Antibody replacements against a PET191 domain

The target was the N-terminal region of cytochrome c oxidase assembly protein PET191 from Cyclophyllidea.

Target sequence: MFDSKYRGICEDQKVELLLCLLKSDCCQKLRKIPRDCLKEENFPRECTIARHNFDRCRAEIVSTPCTLFP

Starting antibody Fv, numbered sequentially along each chain: VH: EVQLQQSGPELVKPGASVKISCKTSGYSFTRNIIYWVKQSLGKSLEWIGGNIIAIDITTYKQFFKGKATLTVDKSSSTAYMELRSLTSEDSAVYYCARSHILMLLLFDFWGQGTSVTVSS VL: DIVMTQSQKFMSTSVGDRVSVTCKSSQNINNYVAWYQQKPGQSPKALIYSASKRFSGVPDHFTGSGSGTDFTLTISNVQSADLAEYFCQQYSQLVSTFGGGTKLEIK

All structures and binding changes here came from a computer model judging predicted interfaces, and none was measured.

Round 1 applied VH A54Y + VH I57E + VL V95Q to the starting design, the first baseline. In CDR-H2, Ala54 had rested against target Leu19 and Ile57 against target Lys23 and Gln28, while Val95 in CDR-L3 had met target Arg31. Computed binding went down sharply. Tyr54 still reached target Leu19, but Glu57 only grazed target Lys23 and Gln95 only grazed target Arg31. VH Arg31 and Ile101 also lost hold of target Val15. Trading two branched hydrophobic side chains for polar ones probably loosened the fit, though the bulky tyrosine may have contributed.

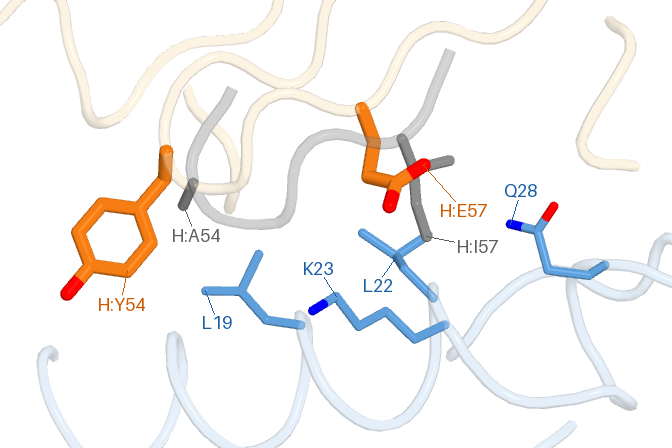
VH I57E and A54Y near target Leu19, Leu22, Lys23 and Gln28, with old side chains gray, new ones orange and target residues blue. Each close-up shows one of several predicted models, with close polar atoms joined by dashes; a bond that most other predictions lack is treated as absent in the text.

Round 2 tried VH I57F + VL Y91E. Ile57 had lain against target Lys23 and Gln28, and Tyr91 in CDR-L3 had only brushed target Ile33. The calculation strongly disfavored the pair. Phe57 kept Gln28 but lost Lys23, and Glu91 remained marginal. A flat ring may fit poorly where isoleucine sat, or a new charge beside hydrophobic target Ile33 may have been costly.

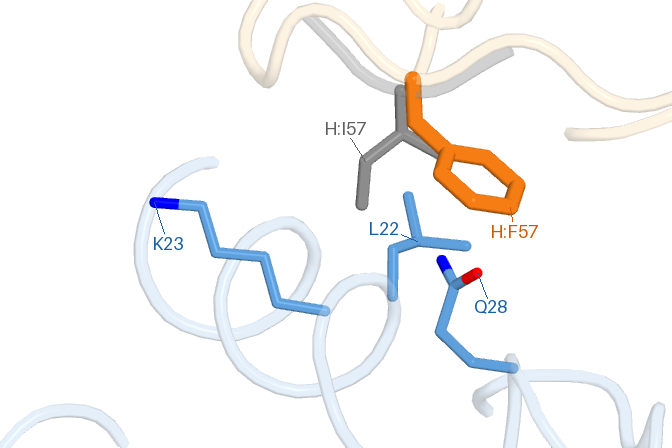
VH I57F with target Leu22, Lys23 and Gln28.

Round 3 combined VH Y27N + VH R31L + VL Y49S. Arg31 in CDR-H1 had formed salt bridges with target Glu11 and Asp12 and leaned on target Val15, whereas neither tyrosine had a lasting contact. The variant scored level with the baseline. Leu31 merely skimmed Val15, and two CDR-H3 contacts, with target Lys14 and Val15, faded. The salt bridges seemed dispensable, perhaps because exposed charges are nearly as well satisfied by water.

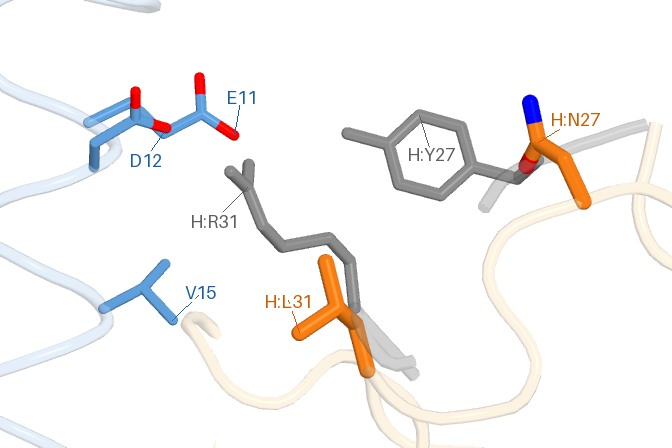
VH R31L and Y27N with target Glu11, Asp12 and Val15.

Round 4 made VH I55E + VH H100Q + VL S92F. Ile55 in CDR-H2 had covered target Leu19, Leu22 and Lys23, while His100 in CDR-H3 had lightly met target Glu11, and Ser92 in CDR-L3 target Ile33. Computed binding held steady. Glu55 gave up Leu22 but formed a salt bridge with Lys23, Gln100 lost contact, and Phe92 lay against target Arg35 with a backbone hydrogen bond. The antibody shifted and shed contacts with target Cys27, Gln28 and Ile33, so gains and losses may have cancelled.

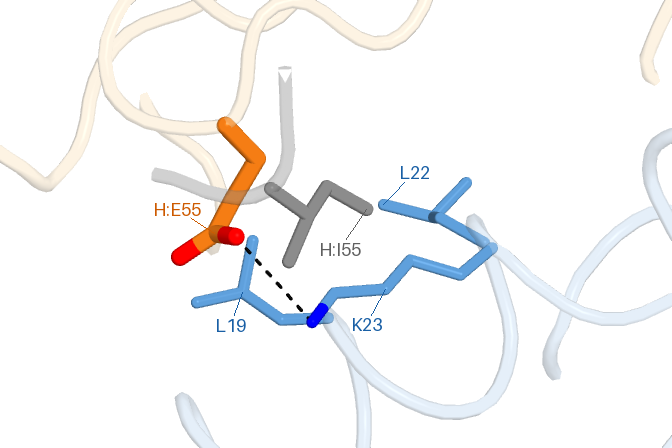
VH I55E with target Leu19, Leu22 and Lys23.

Round 5 introduced VH R31S + VH I57L + VL Y49L. Arg31 had paired with target Glu11 and Asp12, Ile57 had touched target Lys23 and Gln28, and framework Tyr49 had been free of the target. This variant ranked worse. Ser31 made no lasting contact, Leu57 retained only Gln28, and Leu49 reached target Pro70. Since the salt bridges had been lost before without penalty, position 57 was the likelier cause. Even an isomer of isoleucine did not keep the contact with target Lys23.

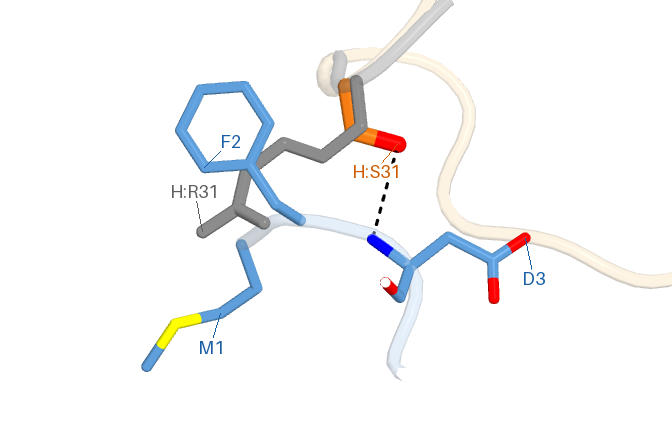
VH R31S with target Met1, Phe2 and Asp3, the old binder laid onto the new pose.

Round 6 paired VH R31T + VL Y91N, replacing the arginine that bridged target Glu11 and Asp12 and the tyrosine at the edge of target Ile33. The calculation had no clear preference. Thr31 stood clear of the target and Asn91 stayed peripheral. In a shifted pose, target Arg31 left VL Val95 and gained a backbone hydrogen bond involving VH Tyr60. Again the CDR-H1 salt bridges appeared optional.

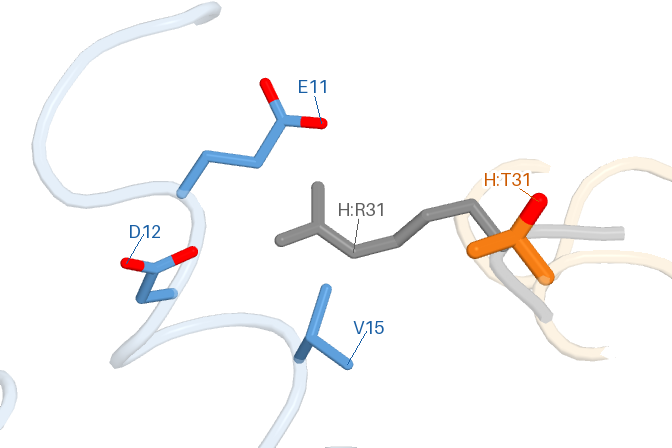
VH R31T with target Glu11, Asp12 and Val15.

Round 7 changed CDR-L3 with VL Y91R + VL V95F. Tyr91 had been just within reach of target Ile33, and Val95 had rested on target Arg31. By the model, the variant was about as likely to bind as the baseline. Both new side chains made only glancing contact with those same partners. Evidently position 91 could take a positive charge, and the valine contact probably mattered little.

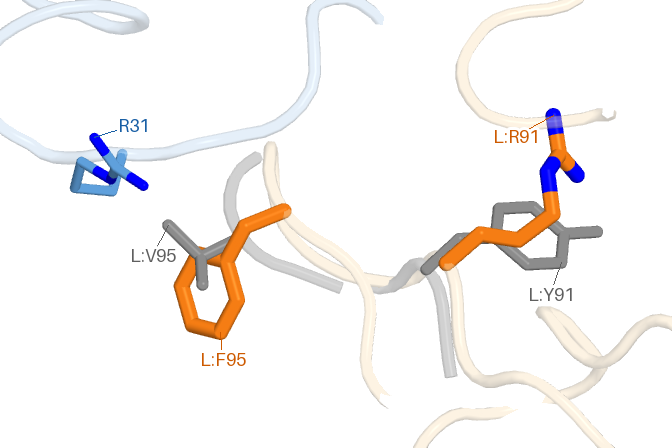
VL Y91R and V95F with target Arg31.

Round 8 tested VH I57E + VH M103L + VH F107A. Ile57 had met target Lys23 and Gln28, while the two CDR-H3 residues had no regular partner on the target. The result scored below the baseline. Glu57 touched only Gln28 and formed no salt bridge with Lys23. As the antibody moved, VH Leu104 slid from target Leu22 to Leu18, and VL Tyr32 gained a hydrogen bond to target Asp36. Losing Ile57 again looked costly, although removing the Phe107 ring could also have unsettled CDR-H3.

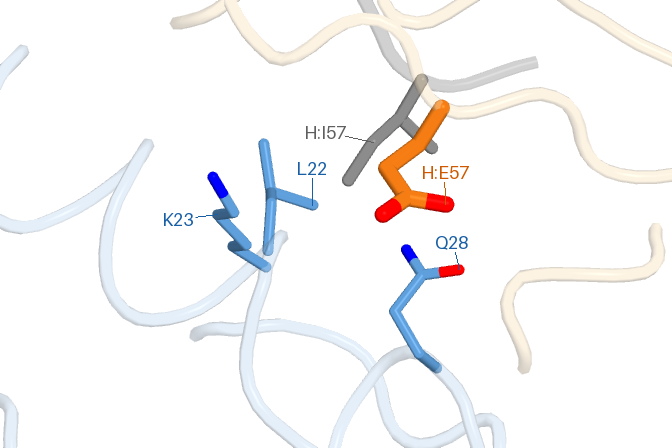
VH I57E with target Leu22, Lys23 and Gln28.

Round 9 brought VH I52D + VH H100N. Ile52 in CDR-H2 had sat against target Leu22, and His100 had been on the fringe of target Glu11. The model judged this design less likely to bind. Asp52 only brushed target Leu19 and Leu22, Asn100 made no lasting contact, and VH Leu102 exchanged target Val15 for Phe2. A carboxylate beside leucines gives up water without gaining a partner, which plausibly explains the drop.

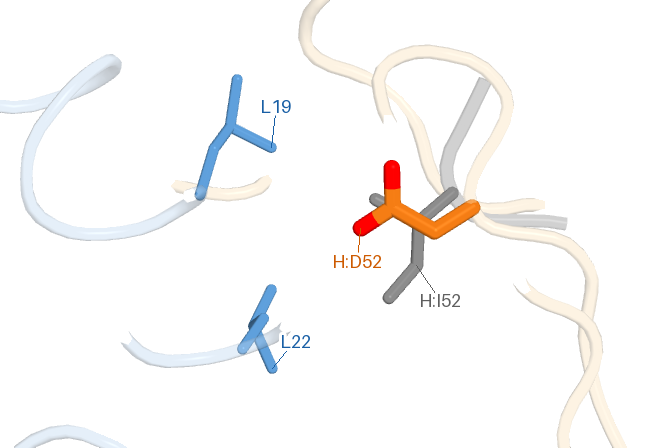
VH I52D with target Leu19 and Leu22.

Round 10 used VH L102R + VL Y49F. Leu102 in CDR-H3 had contacted target Glu11, Lys14, Val15 and Leu18, and Tyr49 had lain outside the interface. Computed binding was essentially unchanged. Arg102 formed a salt bridge with Glu11, touched target Phe2 and hydrogen-bonded to the backbone of target Thr67 and Leu68, while Phe49 stayed away. However, the arginine lost Val15 and put its charge near Lys14, which may have offset the new bonds.

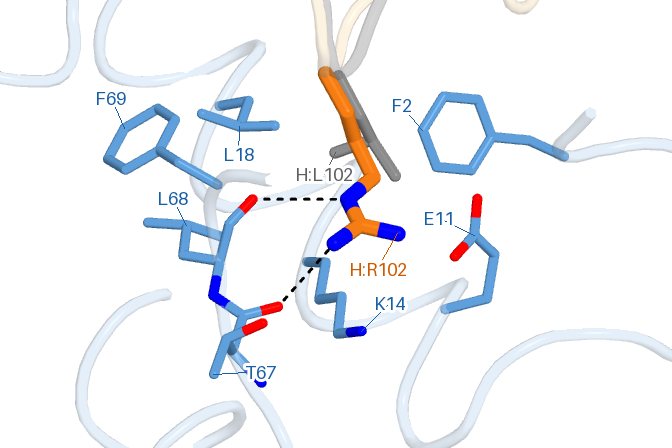
VH L102R with target Phe2, Glu11, Lys14, Leu18, Thr67, Leu68 and Phe69, the old binder laid onto the new pose.

Round 11 joined VH L102T + VL L94M. Leu102 had spanned target Glu11, Lys14, Val15 and Leu18. Leu94 in CDR-L3 had touched target Cys27 and Lys32, with a backbone-to-backbone hydrogen bond to target Arg31. The calculation favored this variant, and it became the baseline. Thr102 kept only Lys14 and Leu18. Met94 preserved the leucine's contacts and added side-chain packing with target Leu22, Arg31 and Ile33. Its long, flexible side chain probably filled the space between helix and loop better, though neither replacement was tested alone.

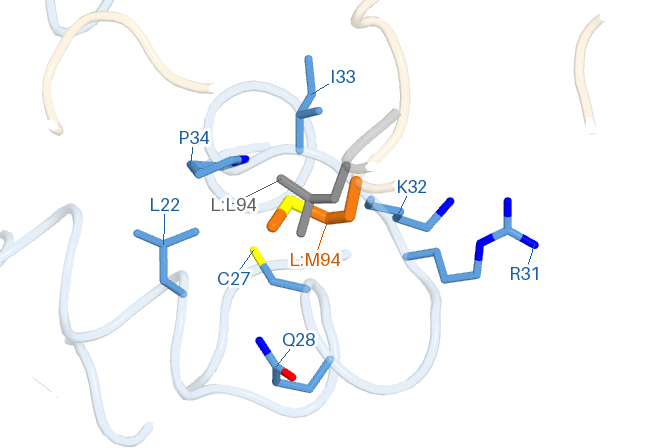
VL L94M with target Leu22, Cys27, Gln28, Arg31, Lys32, Ile33 and Pro34.

Round 12 added VL N31R + VL V95T to the new baseline. Asn31 in CDR-L1 had no persistent contact, and Val95 had leaned on target Arg31. The design ranked neither better nor worse. The new arginine found no partner, and Thr95 only skimmed target Arg31, another sign that this contact carried little weight.

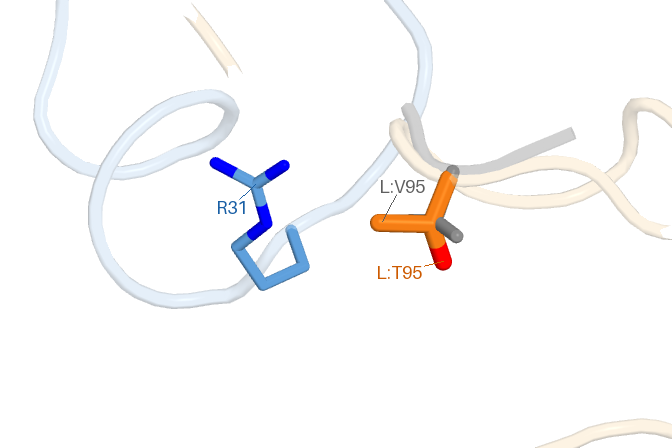
VL V95T with target Arg31.

Round 13 tried VL Y32S + VL S50T + VL S92R. Tyr32 in CDR-L1 had lain against target Ile33 and Arg35. Ser50 in CDR-L2 had grazed target Pro70, and Ser92 had grazed target Ile33 and Asp36. The variant scored on a par with the baseline. Ser32 and Thr50 were out of contact, while Arg92 made a salt bridge with Asp36, close to the like charge of target Lys39. The new ion pair may have compensated for the missing aromatic ring.

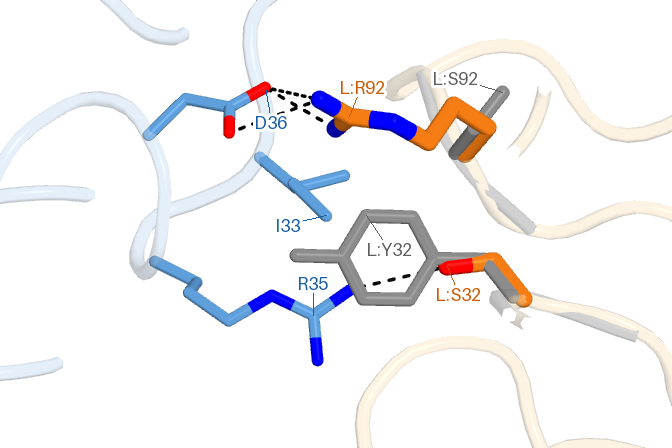
VL S92R and Y32S with target Ile33, Arg35 and Asp36.

Round 14 made VH M103N + VL K53L + VL Q93Y. In this baseline Met103 had rested on target Pro70, which Lys53 in CDR-L2 also brushed, and Gln93 in CDR-L3 had lightly touched target Arg31 and Ile33. Computed binding hardly moved. Asn103 met target Phe2 instead, Leu53 lost contact and Tyr93 settled against target Arg31, while VH Leu104 let go of target Pro34. Contacts with the target's chain ends appeared to count for little.

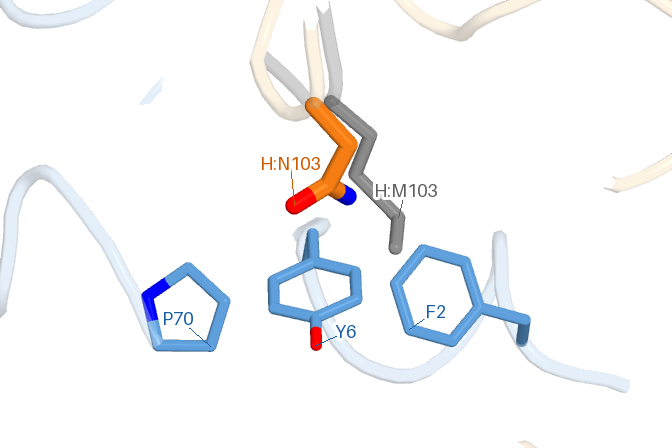
VH M103N with target Phe2, Tyr6 and Pro70.

Round 15 combined VH I101T + VL S92L + VL M94A. Ile101 in CDR-H3 had covered target Val15, Leu19 and Leu22, and Ser92 had bordered target Ile33 and Asp36. Met94 had reached target Leu22, Cys27 and the Arg31 to Ile33 loop. The variant ranked far worse. The model could not place the antibody reliably, so no new contacts could be read. Making one central hydrophobic residue polar while truncating another probably weakened both chains' hold at once.

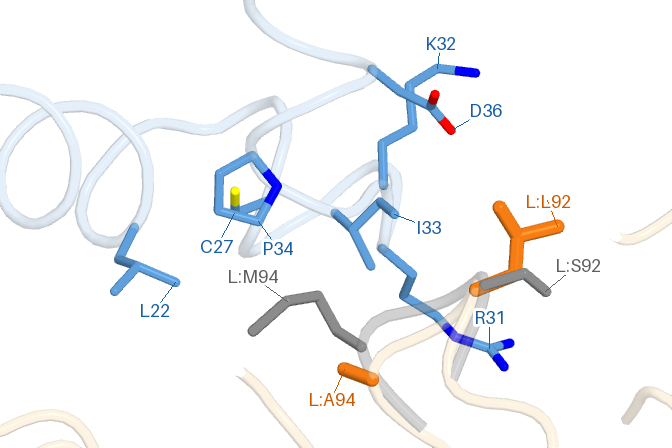
VL M94A and S92L with target Leu22, Cys27, Arg31, Lys32, Ile33, Pro34 and Asp36, the variant laid onto the earlier design's pose.

Round 16 tested VH I101E + VL Y32R. Ile101 had faced target Val15, Leu19 and Leu22, and Tyr32 had faced target Ile33 and Arg35. The pair was disfavored by the calculation. Glu101 kept only a faint contact with Val15, the pose moved, and VH Arg31 lost target Asp12 and Val15. Arg32 retained Ile33 and bridged to target Asp36, but sat near the positive Arg35. A charge facing the hydrophobic helix surface was the likelier problem, with that repulsion possibly adding to it.

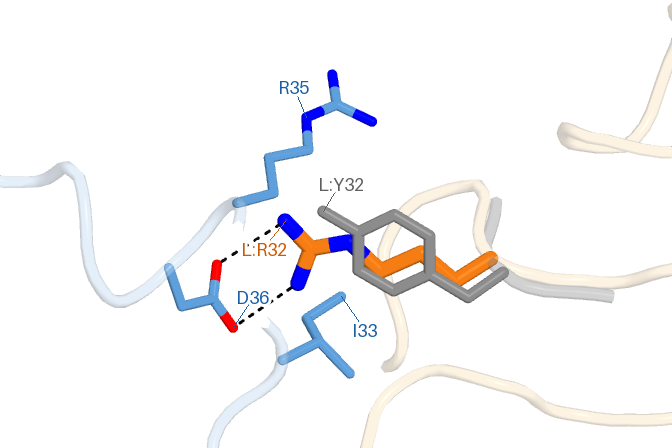
VL Y32R with target Ile33, Arg35 and Asp36.

Round 17 applied VL Q93S + VL S96T in CDR-L3. Gln93 had skirted target Arg31 and Ile33, and Ser96 had no regular contact. The model found binding about equally likely. Ser93 made the same light contacts and Thr96 stayed clear, as might be expected of polar swaps at the rim.

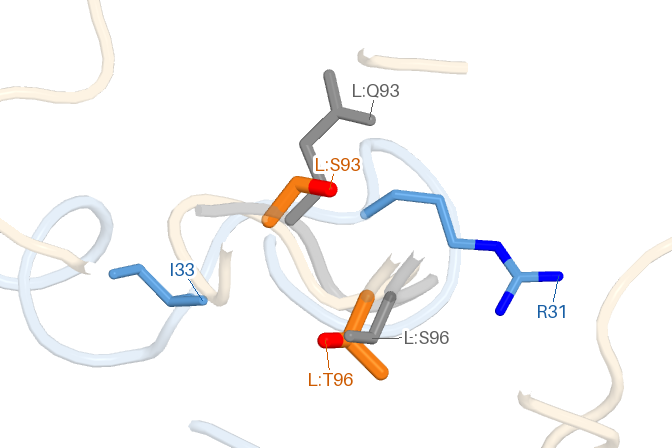
VL Q93S and S96T with target Arg31 and Ile33.

Round 18 introduced VH I101V + VL S92R + VL Q93T. Ile101 had lain across target Val15, Leu19 and Leu22. Ser92 had been marginal to target Ile33 and Asp36, and Gln93 to target Arg31 and Ile33. Computed binding went up, and this design became the baseline. Val101 kept Val15 and Leu19, Thr93 remained peripheral, and Arg92 again bridged to Asp36 near target Lys39. Unlike in round 13, VL Tyr32 was still present, so the salt bridge may have added to its contacts. Valine, unlike threonine or glutamate, also kept position 101 hydrophobic. The separate contributions remained unresolved.

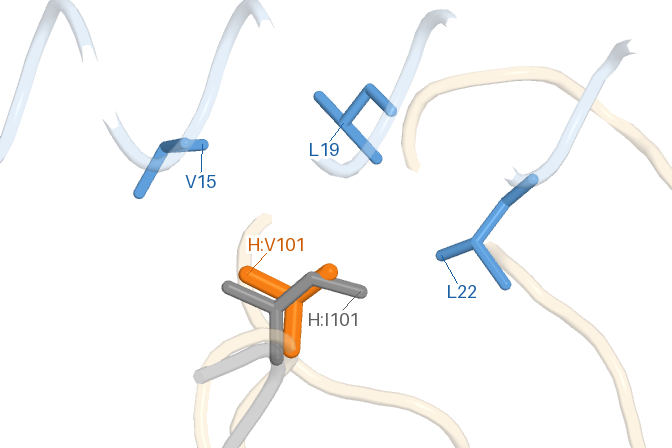
VH I101V with target Val15, Leu19 and Leu22.

That design was the best overall, carrying VH I101V + VH L102T + VL S92R + VL Q93T + VL L94M. It ranked better than the start, with moderate confidence in its predicted interface.

Final sequence: VH: EVQLQQSGPELVKPGASVKISCKTSGYSFTRNIIYWVKQSLGKSLEWIGGNIIAIDITTYKQFFKGKATLTVDKSSSTAYMELRSLTSEDSAVYYCARSHVTMLLLFDFWGQGTSVTVSS VL: DIVMTQSQKFMSTSVGDRVSVTCKSSQNINNYVAWYQQKPGQSPKALIYSASKRFSGVPDHFTGSGSGTDFTLTISNVQSADLAEYFCQQYRTMVSTFGGGTKLEIK

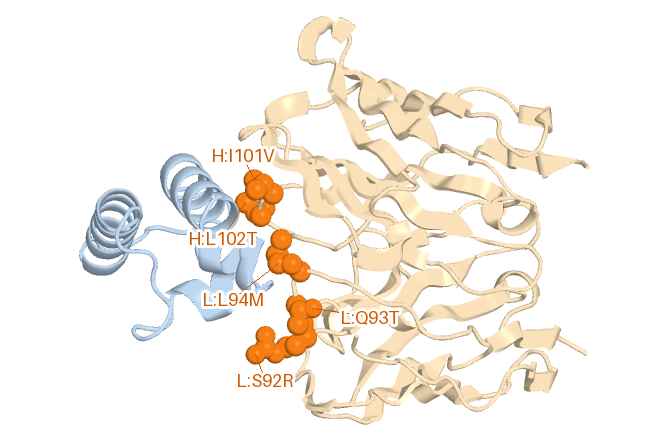
The whole final complex, with the target pale blue, the binder pale orange and side chains that differ from the start as orange spheres.

The predictions favored hydrophobic cover for the target's helical face of Val15, Leu18, Leu19 and Leu22. VH Ile52, Ala54, Ile55 and Leu104 supplied it, along with valine or isoleucine at VH 101, while threonine sufficed at VH 102. They also favored isoleucine at VH 57 against target Lys23 and Gln28, since every variant that replaced it fell. On the light chain, the preferred design had methionine at VL 94 reaching from target Leu22 into the Arg31 to Ile33 loop, tyrosine at VL 32 beside target Ile33 and Arg35, and arginine at VL 92 paired with target Asp36.

Because replacements always came in groups, these assignments are inferences. The predictions argued against acidic residues at VH 52, 57 and 101, and against combining a polar VH 101 with a short VL 94. They were largely indifferent to the salt bridges of VH Arg31 and to several changes at the rim. Overall, they favored a close-fitting hydrophobic center, with charge pairs added at the edge where they cost no packing.